# Substitutions in a minibinder against a bacterial plasmid stabilization protein

Target, a bacterial plasmid stabilization protein: MMCTPRRSDCWVIEVRYHEAAEAELYEALGFLELRAKGLGRRLLREVRRTAARIAECPLLAPEIRPGVRKRGVHTFPYALVYAIEDDGVLILAVAHGSRRPDYWGGRLAAP

Starting binder: RLTIEELLEEYGAIVIEEEDDGGYLYFAYQDEDGDYYLFGFYGDPDVDEEDLAESLEFALEYAEVFAELFLEFARPR

Predicted structure:
């Protein structure tokens, strides 16, 4: 048990998406749903579950770069790449596992 | 209620080992026409083997879609 969310204090870790990560999510949802009805809905469910697990234990996953971590979205070829902010988590990318590493690197300096 | 090994055998699929990152696996399978499909997916390390097997069976059922998605990102740019 290396991560303990502050559930006794009723704290809620906020998860936000970088605009480019949100665009990647919409693209993935559209791609899948056009090809098989219900597949996009399944992806969205698994993304939400993964984001919730990140919010519960943001430090559990090892860093892939200083200050940046990732967790795979179960069943799908995507990972949520994220950074921990002062009062929440910022999802930097919804990254297909076969994409170049660090393609999202410019998002670390984003507004 | 098939195990992961039984599912791979039933679908004629093989695991191509993923390098680092942990959890991202490549699969290859050959359909009845002899065509090979490659696809990948993440297996969450926090789920048990039954949930992982269900996810693998799901991906194999939609293997053409997953393979199409893989091709969108696997080619050099």
């Amino acid at each position: 048990m290396m991560c303990t969310p502050r559930r006794s204090d009723c704290w809620v870790i906020e998860v936000r998406y970088h605009e480019a990560a949100e665009a990647e999510l919409y693209e993935a949802l559209g791609f899948l749903e056009l090809r098989a009805k219900g597949l996009g809905r399944r992806l969205l469910r698994e993304v939400r579950r993964t984001a919730a697990r990140i919010a519960e234990c943001p430090l559990l996953a090892p860093e892939i770069r200083p200050g940046v971590r990732k967790r795979g979205v179960h069943t799908f070829p995507y990972a949520l790449v994220y950074a921990i902010e002062d009062d929440g988590v910022l999802i930097l990318a919804v990254a297909h596992g076969s994409r170049r590493p660090d393609y999202w690197g410019g998002r670390l300096a984003a507004p | 209620r098939l195990t992961i090994e039984e599912l791979l055998e039933e679908y004629g699929a093989i695991v191509i080992e993923e390098e680092d990152d942990g959890g991202y696996l490549y699969f290859a399978y050959q359909d009845e026409d002899g065509d090979y499909y490659l696809f990948g997916f993440y297996g969450d390390p926090d789920v048990d083997e039954e949930d992982l097997a269900e996810s693998l069976e799901f991906a194999l059922e939609y293997a053409e879609v997953f393979a199409e998605l893989f091709l969108e990102f696997a080619r050099p740019r």

All structures and outcomes here are computed predictions that no measurement has verified.

## Y42F and P76L

Q: Is it true that Y42F with P76L would leave binding unaffected?

A: No, predicted binding drops. The binder's Tyr42, on its third strand, lies against target Gly72, Tyr78, Ala79 and Gly97, whereas phenylalanine meets only Thr75. In the binder's tail, Leu76 gains a contact with target Arg99. The hydroxyl may help position the ring, but neither substitution is tested alone. The starting design remains the parent, on which variants are built until one improves on it.

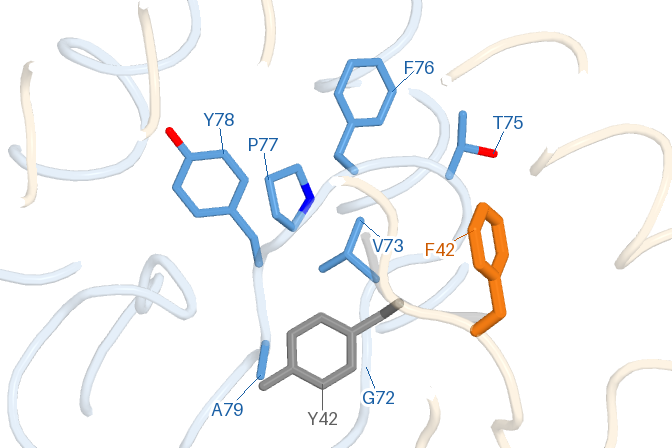
Y42F, with the old side chain gray and the new one orange, near target residues in blue including Gly72, Thr75 and Tyr78. Dashes in these pictures mark polar contacts in a single prediction; the text counts only contacts that most of the models share.

## Y26R

Q: For binding to the target, is the Y26R variant an upgrade or a downgrade?

A: Neither; it is modelled as a sideways move. Tyr26, on the binder's second strand, only grazes target Gly97 and Ser98, and arginine finds no lasting partner. There seems to be little to lose here.

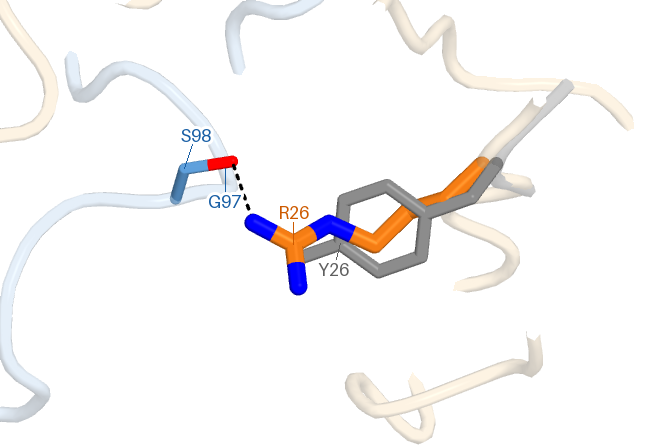
Y26R beside target Gly97 and Ser98.

## F58I

Q: Will the target be bound less tightly after F58I?

A: No, about equally tightly in the prediction. Phe58, on the binder's second helix, touches target Leu39, Arg42 and Thr75. The smaller isoleucine keeps only Thr75. New contacts elsewhere may compensate, including a hydrogen bond from binder Tyr24 to the backbone of target Gly97.

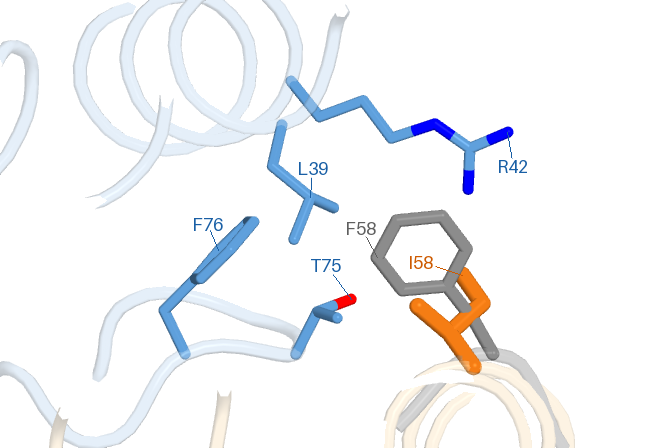
F58I with target Leu39, Arg42, Thr75 and Phe76.

## L52I and L69A

Q: How do L52I and L69A affect the thermodynamic favourability of binding?

A: Computed favourability falls steeply. Both sit on the binder's second helix, where Leu52 has no regular partner but Leu69 nestles among target Phe31, Pro77, Tyr78 and His96. The variant cannot be placed reliably on the target. Alanine probably leaves that ring-lined patch unfilled, although L52I may contribute.

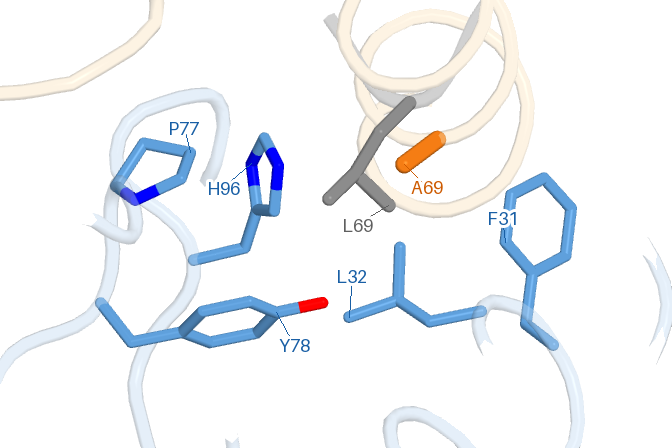
L69A with target Phe31, Leu32, Pro77, Tyr78 and His96.

## F41N and F70S

Q: Are F41N and F70S predicted to strengthen or weaken binding?

A: They are predicted to weaken it. The binder's strand residue Phe41 rests on target Thr75. Asparagine instead hydrogen-bonds to the target backbone at Val73, Thr75, Phe76 and Tyr78, and the binder shifts. Helix position 70 skims target His96 and Ser98 either way. The new bonds may not repay the cost of taking polar groups out of water.

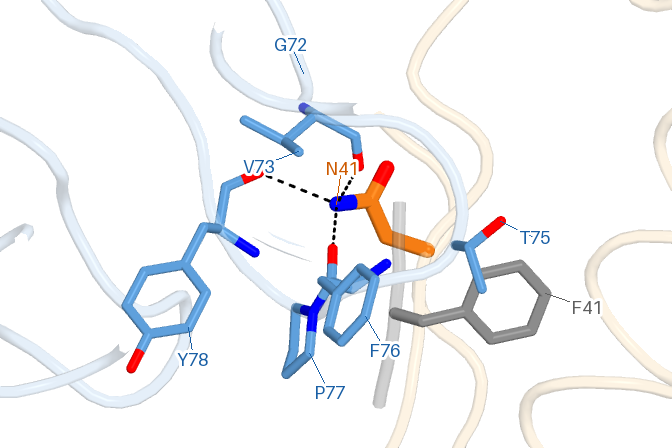
F41N near target Val73, Thr75, Phe76 and Tyr78.

## D44N and E54D

Q: Is it true that D44N with E54D would leave binding unaffected?

A: Yes, predicted binding is essentially unaffected. Binder loop position 44 makes no persistent contact with or without its charge. Shortening Glu54 on the helix removes only a glancing touch with target Arg42.

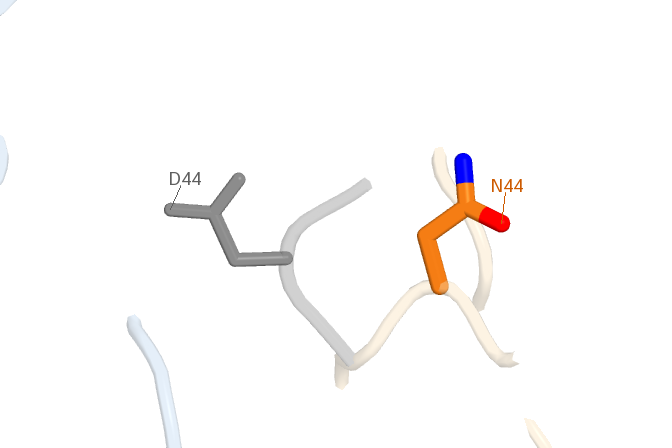
D44N, with the old binder laid onto the new pose and no target residue near enough to draw.

## G40I and Y42L

Q: Is the variant with G40I and Y42L an upgrade or a downgrade?

A: A predicted downgrade. On the binder's third strand, Leu42 loses the tyrosine's contacts with target Gly72, Tyr78, Ala79 and Gly97, while Ile40 gains nothing where glycine brushed target Pro77. Hydrophobicity alone appears insufficient without suitable shape and reach.

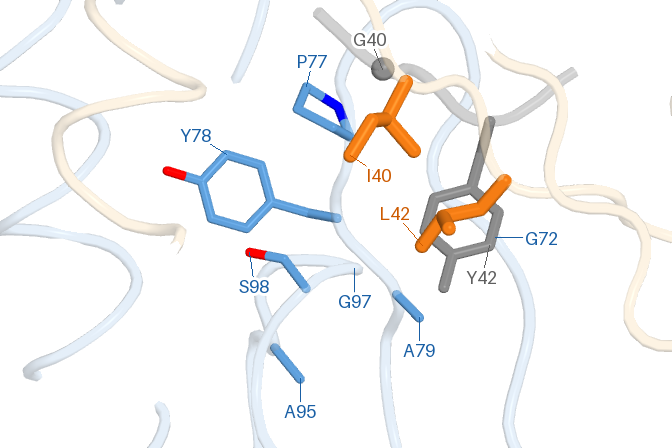
Y42L and G40I with target Gly72, Pro77, Tyr78, Ala79 and Gly97.

## Y42W and E68R

Q: Will the target be bound less tightly after Y42W and E68R?

A: Yes, far less tightly in the model, which finds no dependable arrangement. In the parent's second helix, Glu68 touches target Phe31 and forms a salt bridge with target Arg35, which an arginine could repel. Tryptophan may also fit poorly into Tyr42's place. Either could be responsible.

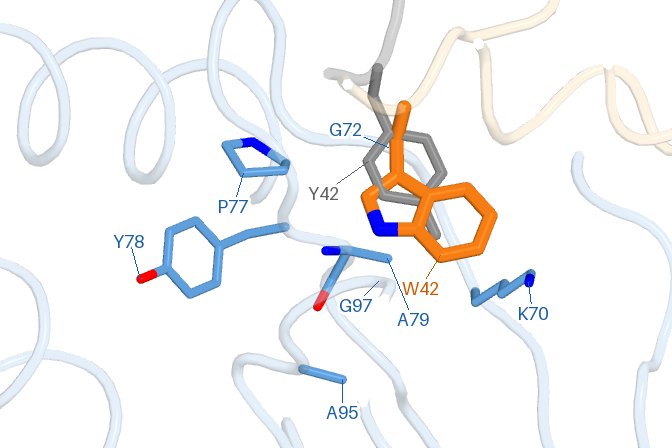
Y42W near target Lys70, Gly72, Tyr78 and Ala79.

## G40M and F73Q

Q: How do G40M and F73Q affect the favourability of binding?

A: Computed favourability hardly changes. The binder's Met40 reaches target Pro77 and Gly97, while Gln73, near the helix end, keeps target His96 but loses Arg99. Binder Asp46 also gains a salt bridge with target Arg53. Gains and losses may cancel.

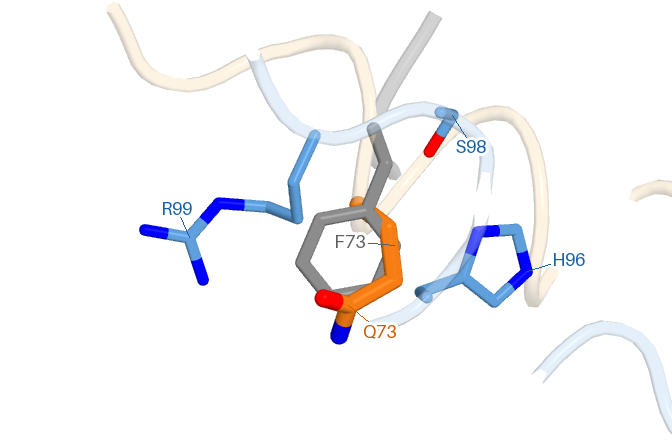
F73Q with target His96, Ser98 and Arg99.

## Y24L and E68W

Q: Are Y24L and E68W predicted to strengthen or weaken binding?

A: Neither; predicted binding stays about the same. On the binder's second strand, Leu24 covers target Pro77 and Gly97 as tyrosine does. Trp68 keeps target Phe31 but gives up the salt bridge to Arg35, suggesting that this charge pair is dispensable.

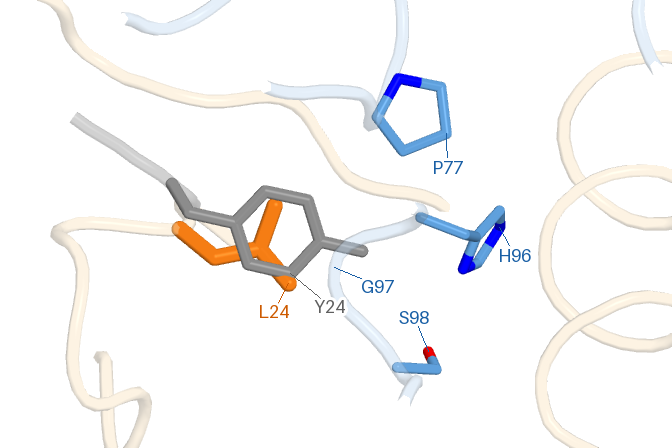
Y24L with target Pro77, His96, Gly97 and Ser98.

## F66I

Q: Is it true that F66I would leave binding unaffected?

A: No, predicted binding drops sharply. Phe66, on the binder's second helix, presses against target Thr75 and Phe76, and with isoleucine no trustworthy complex emerges. This lone substitution preserves hydrophobicity, so the ring's flat shape and reach are probably what matter.

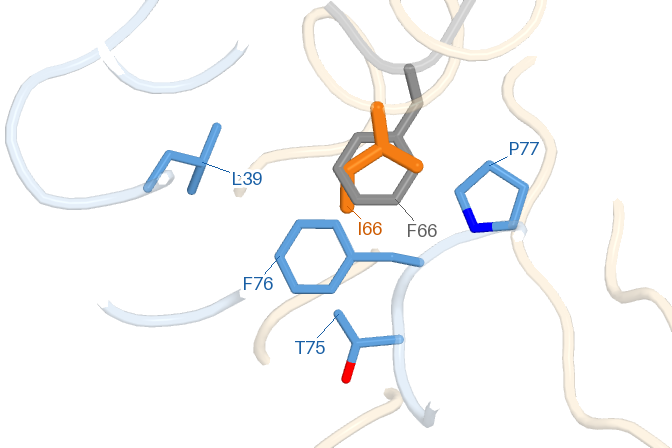
F66I with target Leu39, Thr75, Phe76 and Pro77.

## Y24G and F73L

Q: Is the variant with Y24G and F73L an upgrade or a downgrade?

A: A computed downgrade. Gly24 loses target Pro77 and Gly97, and Leu73 keeps target His96 but loses Arg99. The binder moves, and its Tyr42 leaves target Gly72, Tyr78 and Ala79. Since earlier variants tolerate Leu24 and Gln73, removing the side chain at 24 is the likelier, though unproven, cause.

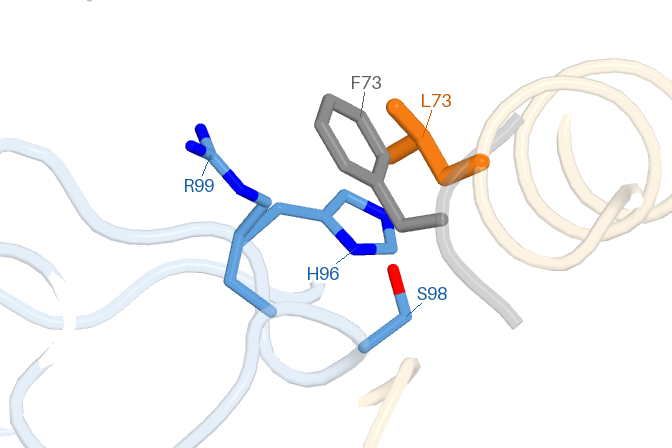
F73L with target His96, Ser98 and Arg99.

## G40M and A74Y

Q: Will the target be bound less tightly after G40M and A74Y?

A: No, it is expected to be bound more tightly, and this variant becomes the parent. The long, flexible Met40 reaches target Pro77 and Gly97, plausibly filling space that glycine leaves empty. At the helix end, Ala74 grazes target Ser98 and Tyr74 has no settled partner. Binder Tyr42 trades target Tyr78, Ala79 and Gly97 for Val73 and His74. G40M brings no net gain alongside F73Q, so the credit stays with the pair.

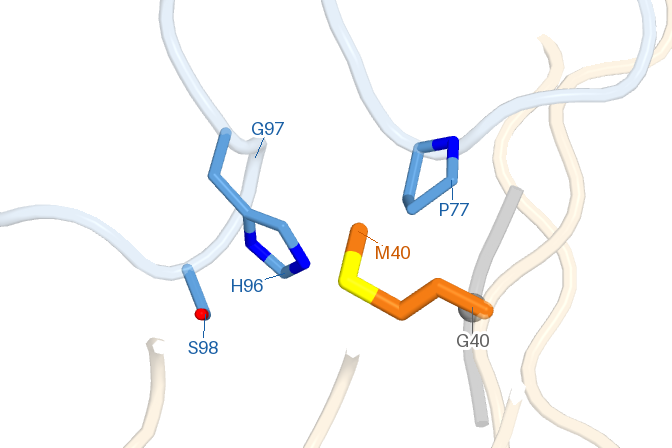
G40M with target Pro77, His96, Gly97 and Ser98.

## Y24Q and D46Y

Q: How do Y24Q and D46Y affect the favourability of binding?

A: Predicted favourability goes down greatly. The polar Gln24 loses target Pro77, as does binder Met40. In the binder's loop, Tyr46 exchanges aspartate's salt bridge with target Arg71 for contact with Leu60. Binder Asp44 takes over the bridge, apparently without making up for the losses.

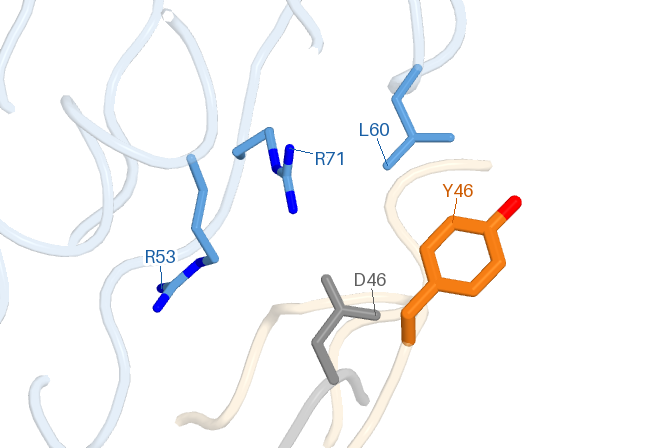
D46Y with target Arg53, Leu60 and Arg71.

## D51E and A59M

Q: Are D51E and A59M predicted to strengthen or weaken binding?

A: They are predicted to strengthen it greatly, and both pass into the parent. On the binder's second helix, Met59 reaches target Phe76 and Pro77 where alanine has no stable contact. Position 51 only brushes target His74 either way. The binder resettles, its Glu19 pairing with target Lys70 and its Phe41 leaving target Thr75. Added nonpolar burial is a plausible explanation, though A59M is not tested alone.

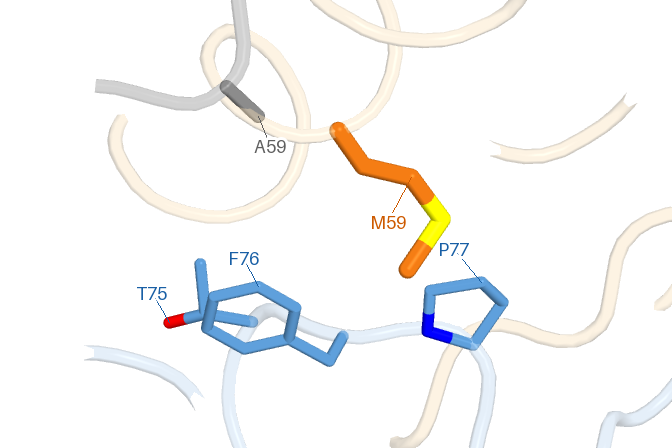
A59M with target Thr75, Phe76 and Pro77.

## D44N

Q: Is it true that D44N would leave this parent's binding unaffected?

A: No, predicted binding rises, and the substitution is kept. The binder's Asp44 now has a salt bridge with target Arg53, which asparagine exchanges for a hydrogen bond to target His74. Binder Tyr42 and Asp46 both engage target Arg71. The earlier variant with D44N and E54D changes little, perhaps because position 44 has no partner in that complex.

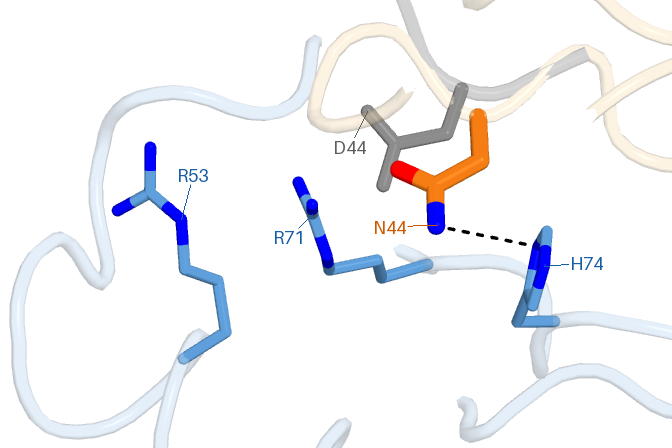
D44N with target Arg53, Arg71 and His74.

## The resulting design

The best design carries G40M, D44N, D51E, A59M and A74Y. It is predicted to bind far better than the start, with a confidently modelled interface.

Final binder: RLTIEELLEEYGAIVIEEEDDGGYLYFAYQDEDGDYYLFMFYGNPDVDEEELAESLEFMLEYAEVFAELFLEFYRPR

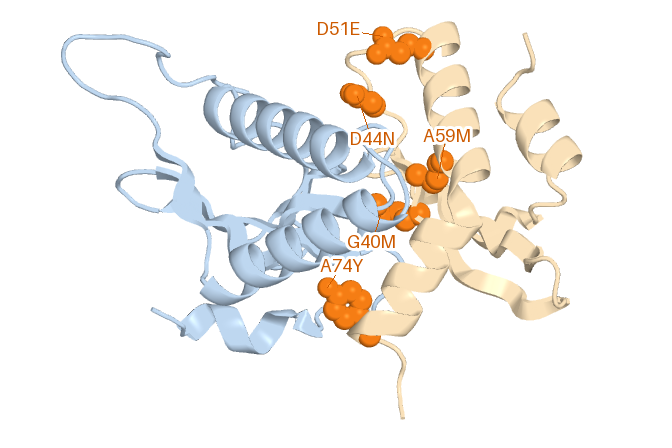
The final complex, with the target pale blue, the binder pale orange and the side chains that differ from the start as orange spheres.

## What this target wants from a binder

The predictions favour large nonpolar side chains along the binder's second helix. Aromatic Phe66 and flexible Met59 cover target Phe76 and Pro77, while Leu69 sits among target Ala28, Phe31, Leu32 and Tyr78. Binder positions 58 and 73 appear more forgiving.

On the binder's strands, they favour a long Met40 against target Tyr78, Ala79 and Gly97, Tyr42 hydrogen-bonding to target Arg71, and a sizeable hydrophobic or aromatic residue at 24. Polar partners complete the interface: binder Asn44 with target His74, binder Asp46 with target Arg53 and Arg71, and binder Tyr74 with target Glu27.

The clearest thing to avoid is replacing the binder's Phe66 ring with a shorter, branched side chain. Paired substitutions also argue, less directly, against shrinking its Leu69, replacing Tyr42, putting glycine or glutamine at 24, or facing target Arg35 with a positive charge.